The target was the DUF6922 domain-containing protein from Sporomusaceae.

Target sequence: MAQARLPERMKRLFWDVDFASVNCHLHRDFIVERVLNMGDMEDLAWLWRTFTAAEICQVVRTSRRLTKKTARCWQAFFGLAEEEMACFGRYSTQIDGIY

Starting nanobody, numbered sequentially along the chain: QVQLQESGGGLVQPGGSLRLSCAASGDVSSILNMGWYRQSPGKQRELVATINSGGRTSHVYSVKGRFTISRENAKNAWYLQMNSLKPEDTGVYYCHAVGLGGRRSWGQGTQVTVSS

Predicted structure:
Amino acid sequence: MAQARLPERMKRLFWDVDFASVNCHLHRDFIVERVLNMGDMEDLAWLWRTFTAAEICQVVRTSRRLTKKTARCWQAFFGLAEEEMACFGRYSTQIDGIY
Amino acid sequence: QVQLQESGGGLVQPGGSLRLSCAASGDVSSILNMGWYRQSPGKQRELVATINSGGRTSHVYSVKGRFTISRENAKNAWYLQMNSLKPEDTGVYYCHAVGLGGRRSWGQGTQVTVSS
Repeated sequence: MAQARLPERMKRLFWDVDFASVNCHLHRDFIVERVLNMGDMEDLAWLWRTFTAAEICQVVRTSRRLTKKTARCWQAFFGLAEEEMACFGRYSTQIDGIY
Repeated sequence: QVQLQESGGGLVQPGGSLRLSCAASGDVSSILNMGWYRQSPGKQRELVATINSGGRTSHVYSVKGRFTISRENAKNAWYLQMNSLKPEDTGVYYCHAVGLGGRRSWGQGTQVTVSS
């Protein structure tokens, strides 16, 4: 039931929703997308402390909401082929999931 | 500046077990996420399992129930327990750290071969 709350400084990244309702357990993909697109280094450090690399990588693969610049950056970071990423329109559903 | 060294690879029969170890040295307190990756012949390096500084773990579905990532804080060591090994698990296994500032460190890799 109880879910981790985001640091108050991150309210600036979630201007378009009720920040108090944003929850790490329920809204993982949304949070990761926003931080990858718009976060600073402190936000990124929080992201890495809060989620696993597998969870972050899975969002990078499946998201259609990353900017092209962000998608290319994290493609390089994780060593992903374009075919593994939904942002480039050729995402393969054969990519292994996480548990 | 984190240095990683893998160990524990080897040749094993299908159904066997191995435990991989990753020893970290240097600025170990800066590590936020640690993971095991593998590269099979003819394939890209792929993520297998990760653990963050808070102890949260994730594993890829293909190793569900067979592989477990863990950490021993007192030794600055991370492990991948691999049970019920299959020929498809053959490859070079690397540990990978993500730290403060987005810095990345890779180990040199340890070979795992599963063959009858």

All structures and effects on binding described here were computed by a prediction model, and none was measured in a laboratory.

## Arg56→Gly

Arg56, in the binder's CDR2, lay against the target's Thr52 and formed a salt bridge with its Glu55. Swapping it for glycine was expected to hurt binding severely. The variant could not be placed reliably on the target, probably because both the charge pair and the packing had been removed.

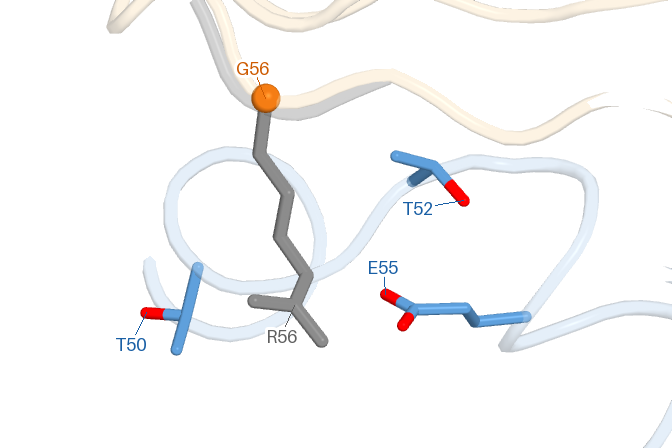
Arg56→Gly overlaid on the earlier pose, with the old side chain gray, the new residue orange and the target's Thr50, Thr52 and Glu55 blue. Each close-up shows one of several predicted models, with close polar atoms joined by dashes; the text follows the consensus of the predictions, so the two can differ.

## Asn33→Tyr

In CDR1, Asn33 hydrogen-bonded to the target's backbone at Trp48, Phe51 and Ala53 and touched its Thr52. Tyrosine here was expected to hurt greatly, and no convincing pose emerged. A compact amide can both donate and accept hydrogen bonds at close range, which a bulky ring probably could not reproduce.

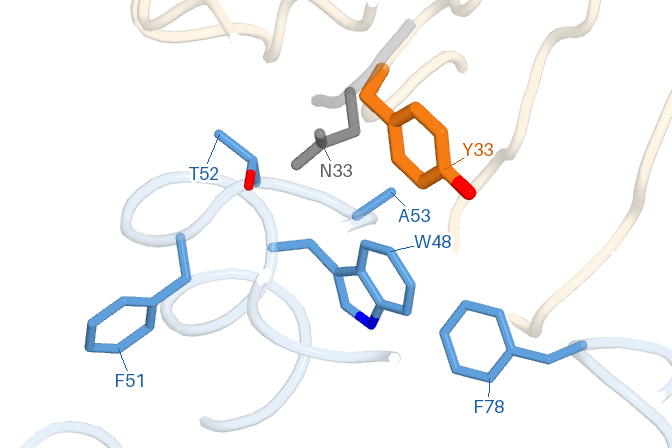
Asn33→Tyr near the target's Trp48, Phe51, Thr52 and Ala53.

## Arg56→Tyr

Tyrosine next replaced the binder's Arg56, the neighbor of the target's Thr52 and Glu55. This swap was expected to hurt badly and left the binding mode uncertain. Together with the glycine result, it suggested that bulk could not substitute for a positive charge opposite Glu55.

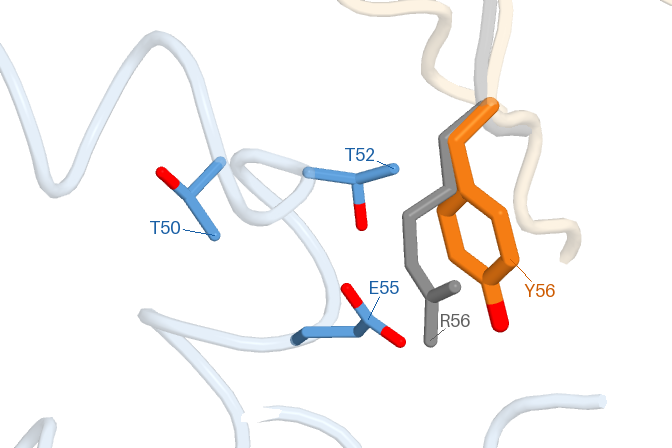
Arg56→Tyr overlaid on the earlier pose beside the target's Thr50, Thr52 and Glu55.

## Asn52→Gln

Asn52 of CDR2 hydrogen-bonded to the target's backbone at Arg49 and Thr50. Lengthening it to glutamine was expected to hurt considerably. The model found no dependable pose, perhaps because the extra methylene crowded a site with little spare room.

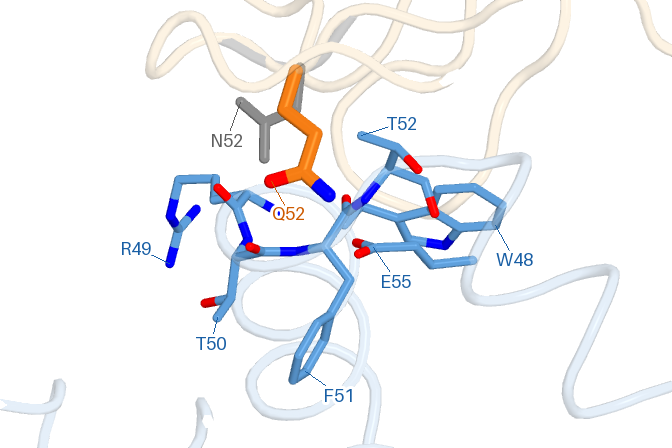
Asn52→Gln overlaid on the earlier pose along target residues Trp48 to Thr52.

## Arg104→Gln

Arg104 of CDR3 rested on the target's Phe77 and hydrogen-bonded to its backbone. Glutamine was expected to help, and this variant became the running best. Both interactions persisted, so the contacts did not explain the gain, although a neutral donor may be easier to bury beside an aromatic ring.

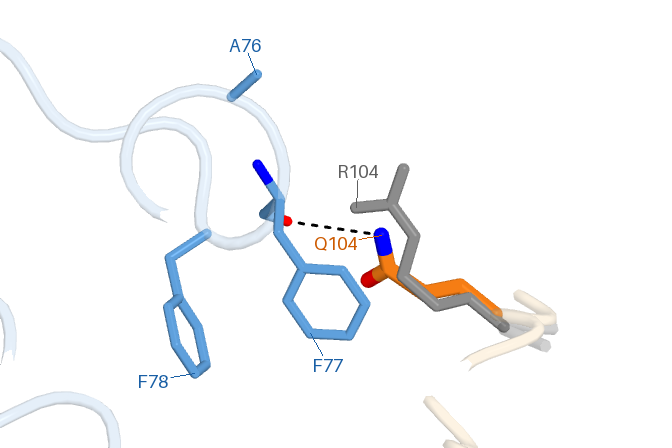
Arg104→Gln beside the target's Ala76, Phe77 and Phe78.

## Thr50→Met

The binder's Thr50, in CDR2, hydrogen-bonded to the target's Thr52 and Ala54 backbone while packing against Ala53 and Ala54. Methionine was expected to hurt severely. No reliable complex was obtained, plausibly because a longer side chain without a hydroxyl could neither fit nor supply those bonds.

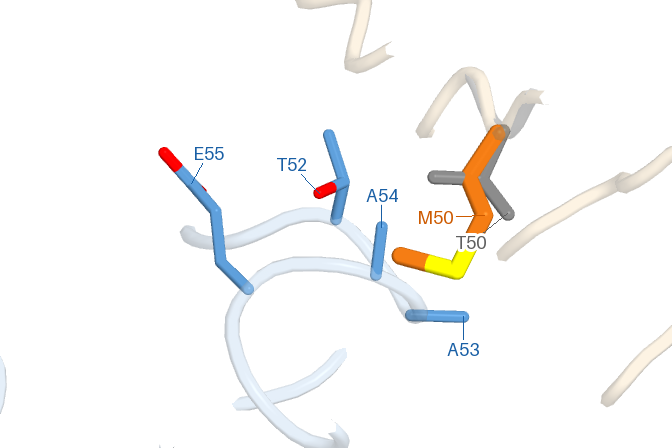
Thr50→Met overlaid on the earlier pose near target residues Thr52 to Glu55.

## Gly101→Phe

Gly101 in CDR3 only grazed the target's Met41. Phenylalanine was expected to make little difference, and the running best stood. The ring did settle against Met41, but this apparently peripheral contact brought no net benefit.

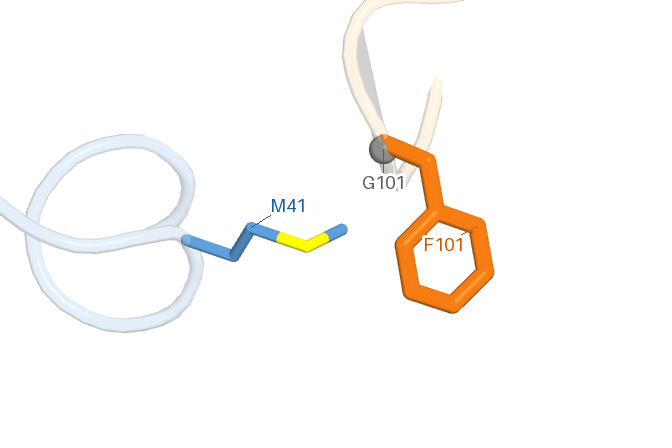
Gly101→Phe beside the target's Met41.

## Asn33→Arg

The binder's Asn33, bonded to the target's backbone at Trp48, Phe51 and Ala53, was changed to arginine. The swap was expected to hurt heavily, and the variant had no well-defined pose. Arginine offers several hydrogen-bond donors but, like tyrosine, was probably too large for this close approach.

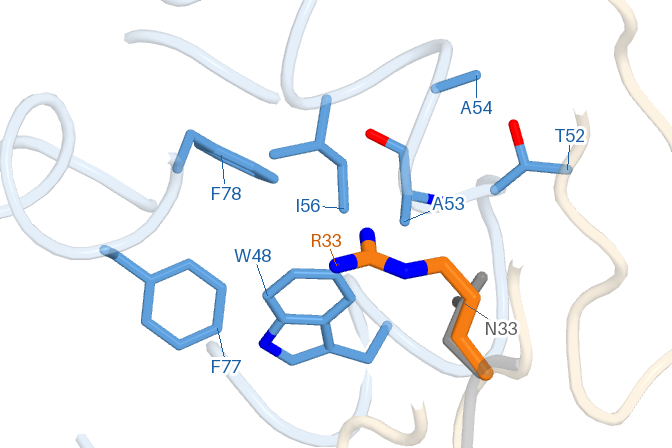
Asn33→Arg overlaid on the earlier pose near the target's Trp48, Thr52, Ala53 and Phe77.

## Asn52→Ser

In the running best, the binder's Asn52 hydrogen-bonded to the target's backbone at Arg49 and Phe51 and leaned on Phe51. Serine was expected to help greatly and was carried forward alongside Gln104.

Ser52 bonded to the target's backbone at Arg49 and Thr50, and the binder's Gly54 gained a backbone-to-backbone hydrogen bond with Arg49. The binder's Arg56 shifted its packing from the target's Thr52 and Glu55 to Phe51 while keeping its salt bridge. A smaller polar residue likely let CDR2 sit closer, consistent with the poor showing of the longer glutamine.

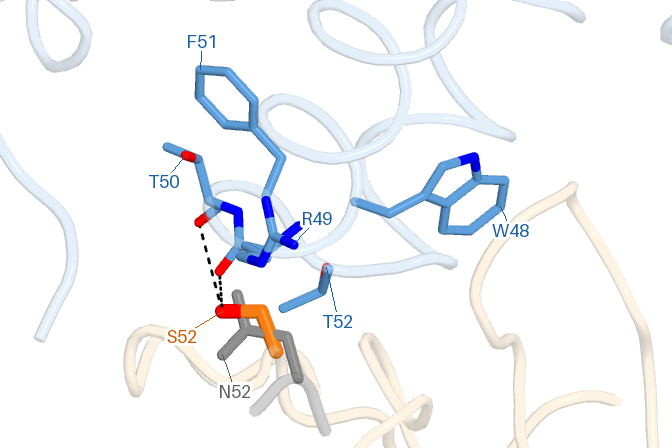
Asn52→Ser along target residues Trp48 to Thr52.

## Gly54→Arg

Gly54 of CDR2 met the target through its backbone bond with Arg49. An arginine in its place was expected to hurt. That bond survived, the new side chain touched the target's Gln3, Arg49 and Thr50, and the binder's Ser53 also packed against Arg49. Repulsion between the arginines, or the loss of glycine's flexibility, may have outweighed these additions.

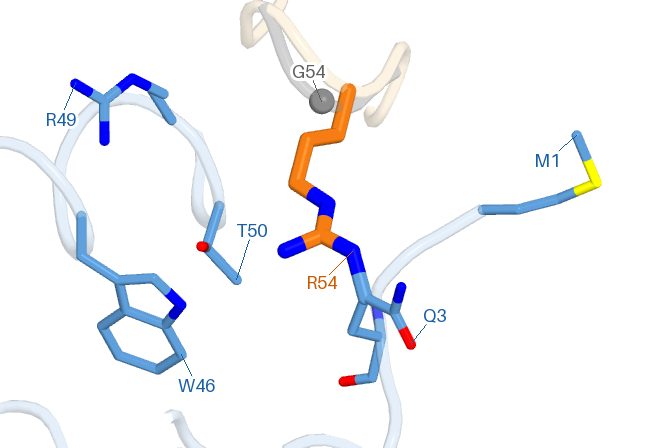
Gly54→Arg near the target's Gln3, Arg49 and Thr50.

## Leu32→Tyr

Leu32 of CDR1 sat against Ala45, Trp48 and Arg49 on a target helix. Tyrosine was expected to hurt substantially. It touched the same residues, but the binder's Thr50 lost its hydrogen bond to the target's Thr52, suggesting that the larger ring disturbed the fit elsewhere.

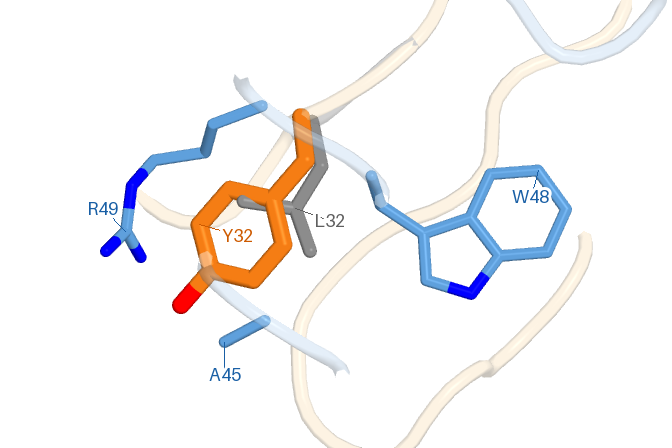
Leu32→Tyr against the target's Ala45, Trp48 and Arg49.

## Thr50→Pro

Proline was tried at the binder's Thr50, which bonded to the target's Thr52 and Ala54 backbone and touched Ala53. The change was expected to hurt sharply, with no trustworthy pose. Like methionine, proline lacks the hydroxyl, and it may also have distorted the binder's strand.

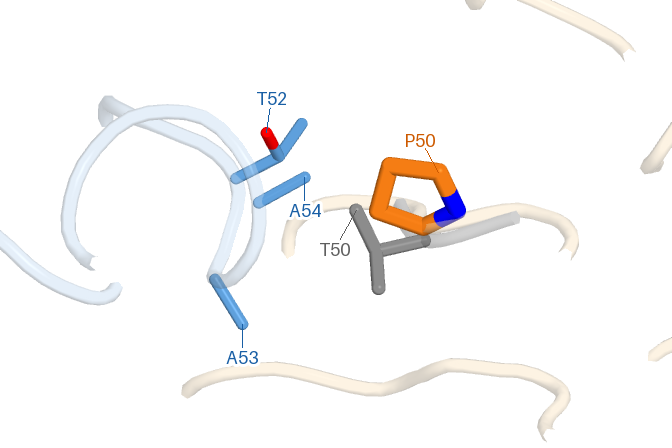
Thr50→Pro overlaid on the earlier pose near the target's Thr52, Ala53 and Ala54.

## Gly55→Trp

Gly55 in CDR2 had no consistent contact with the target. Swapping in tryptophan was expected to hurt greatly. It made no steady contact either, so the interface offered no explanation. The turn may need a backbone conformation that glycine adopts most easily.

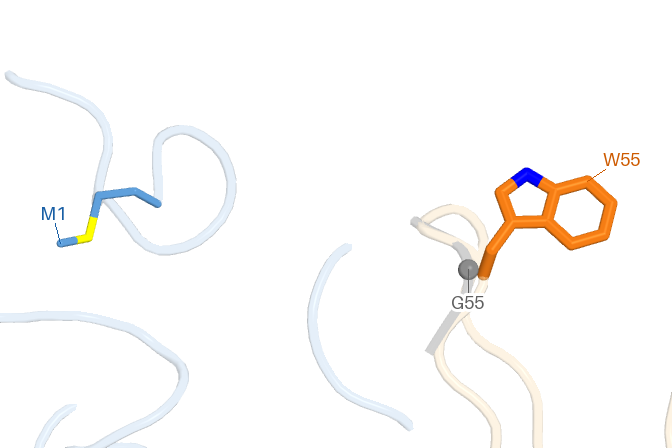
Gly55→Trp with the target's Met1.

## Gly101→Asp

The binder's Gly101, at the fringe of the target's Met41, was changed to aspartate. This variant was expected to hurt binding. Contact with Met41 remained marginal. Since phenylalanine had been tolerated, the likely difficulty was an unpaired charge near a nonpolar surface rather than size.

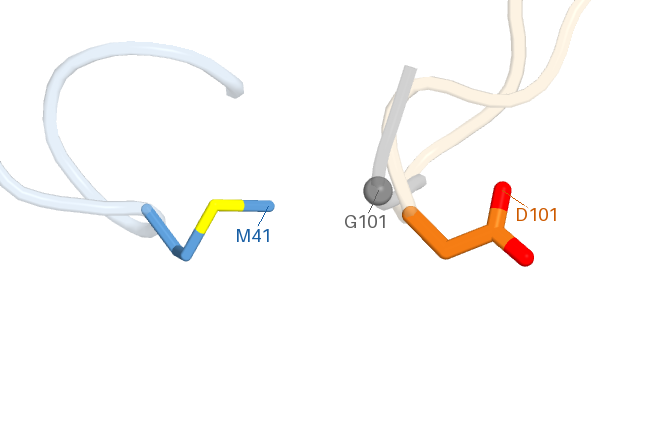
Gly101→Asp beside the target's Met41.

## Arg56→Lys

The binder's Arg56 now packed against the target's Ala2 and Phe51 and paired with Glu55. Lysine was expected to hurt. It kept the salt bridge but packed against the target's Thr52 and Glu55 instead, and the binder's Ser52 lost its bond to the target's Thr50 backbone. Positive charge seemed sufficient to preserve a pose, unlike glycine or tyrosine, while arginine's broad, flat end probably fitted better.

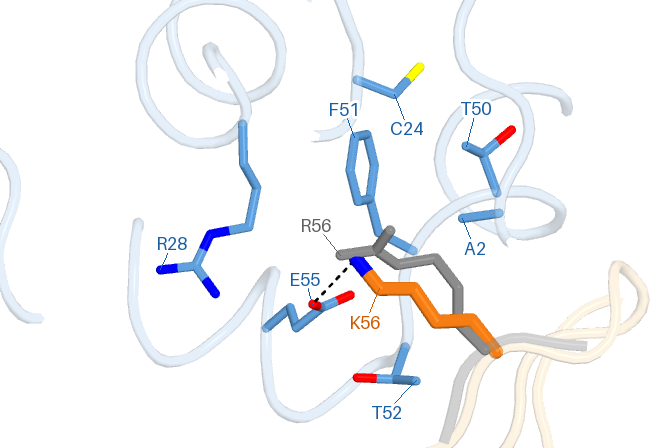
Arg56→Lys near the target's Ala2, Phe51, Thr52 and Glu55.

## Val98→Thr

Val98 of CDR3 contacted the target's Trp48 and Phe77. Its replacement by threonine was expected to hurt. Only the Trp48 contact remained. The two side chains have nearly the same shape, so the cost probably came from putting a hydroxyl in a hydrophobic site.

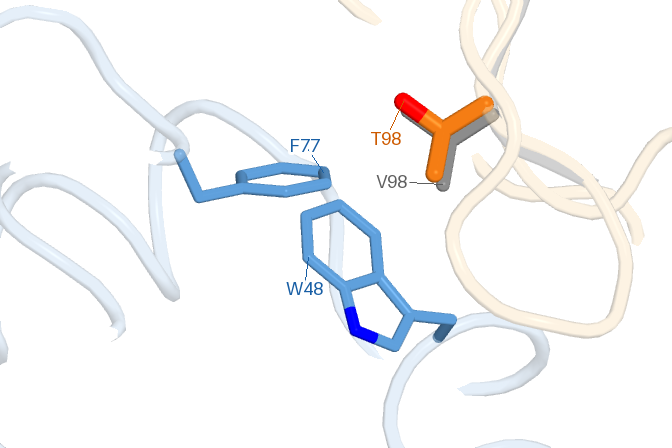
Val98→Thr beside the target's Trp48 and Phe77.

## Gln104→Asp

The binder's Gln104 lay on the target's Phe77 and hydrogen-bonded to its backbone. Aspartate was expected to hurt severely. It still touched Phe77, but the hydrogen bond disappeared. Unlike arginine and glutamine, this short, negatively charged side chain cannot donate to a backbone carbonyl, which likely accounted for the loss.

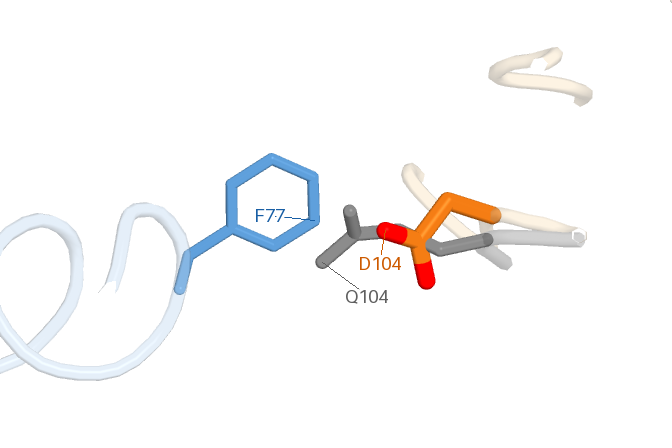
Gln104→Asp beside the target's Phe77.

## Ser53→Gly

Ser53 of CDR2 only brushed the target's Arg49. Trimming it to glycine was expected to hurt. Gly53 formed a backbone bond with Arg49, the binder's Ser52 and Arg56 both packed against the target's Thr52, and Arg56 also packed against Glu55. However, Ser52 lost its bond to the target's Thr50 backbone, as in the Lys56 variant. A looser loop may have slipped from its favored arrangement.

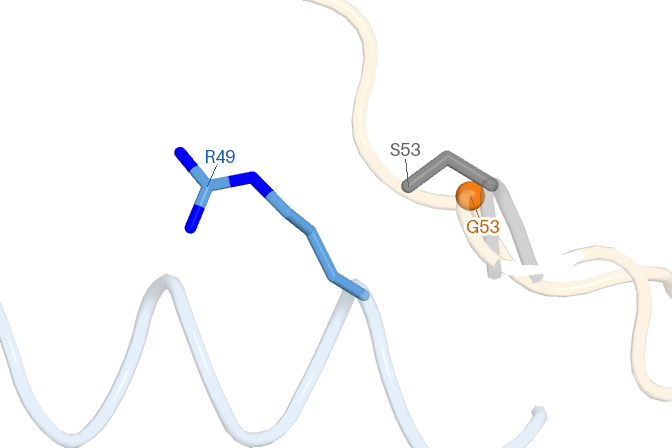
Ser53→Gly beside the target's Arg49.

## Gly102→Ile

Gly102 in CDR3 made only glancing contact with the target's Phe77. Isoleucine was expected to help, and the variant became the running best. Its side chain reached the target's Leu44, Trp48, Trp74 and Phe77, probably filling a hydrophobic hollow that glycine had left empty.

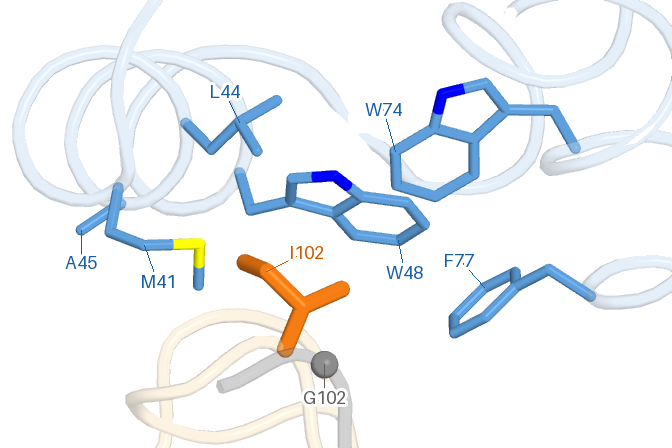
Gly102→Ile among the target's Leu44, Trp48, Trp74 and Phe77.

## The resulting design

The best design overall combined Arg104→Gln, Asn52→Ser and Gly102→Ile. Its interface was modelled with confidence, and it was predicted to bind far better than the starting nanobody.

Final sequence: QVQLQESGGGLVQPGGSLRLSCAASGDVSSILNMGWYRQSPGKQRELVATISSGGRTSHVYSVKGRFTISRENAKNAWYLQMNSLKPEDTGVYYCHAVGLGIRQSWGQGTQVTVSS

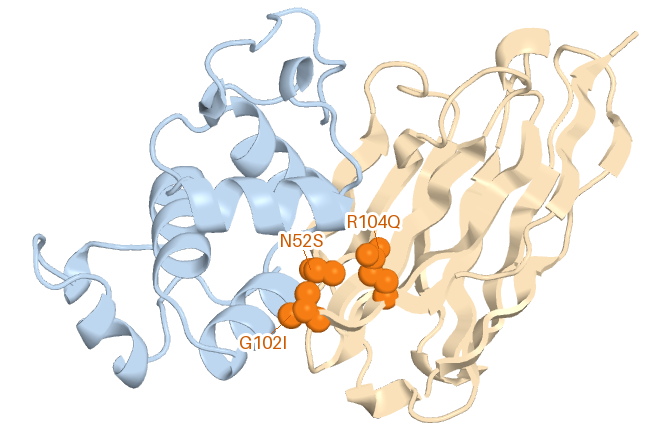
The whole final complex, with the target pale blue, the binder pale orange and the side chains that differ from the start as orange spheres.

Along the target's stretch from Trp48 to Ala54, the predictions favored small polar side chains able to bond with its backbone: the binder's Asn33, Thr50 and Ser52. They preferred arginine at binder position 56, opposite the target's Glu55, and retention of Ser53, Gly54 and Gly55 in the intervening turn.

The target's hydrophobic surface around Trp48 and Phe77 was best served by aliphatic residues, namely the binder's Leu32, Val98 and Ile102, with the neutral donor Gln104 reaching the Phe77 backbone. The binder's Leu47 also contacted the target's Ala54, Ser58 bonded to its Thr52, and His59, Tyr61, Ser62 and Lys64 held its tail from Asp96 to Tyr99, although none of these was varied.

The predictions disfavored larger side chains at binder positions 32, 33, 50, 52, 54 and 55, proline at 50, loss of the positive charge at 56, a hydroxyl at 98 and aspartate at 101 or 104. Added bulk was favored only where it appeared to fill a hydrophobic hollow in the target.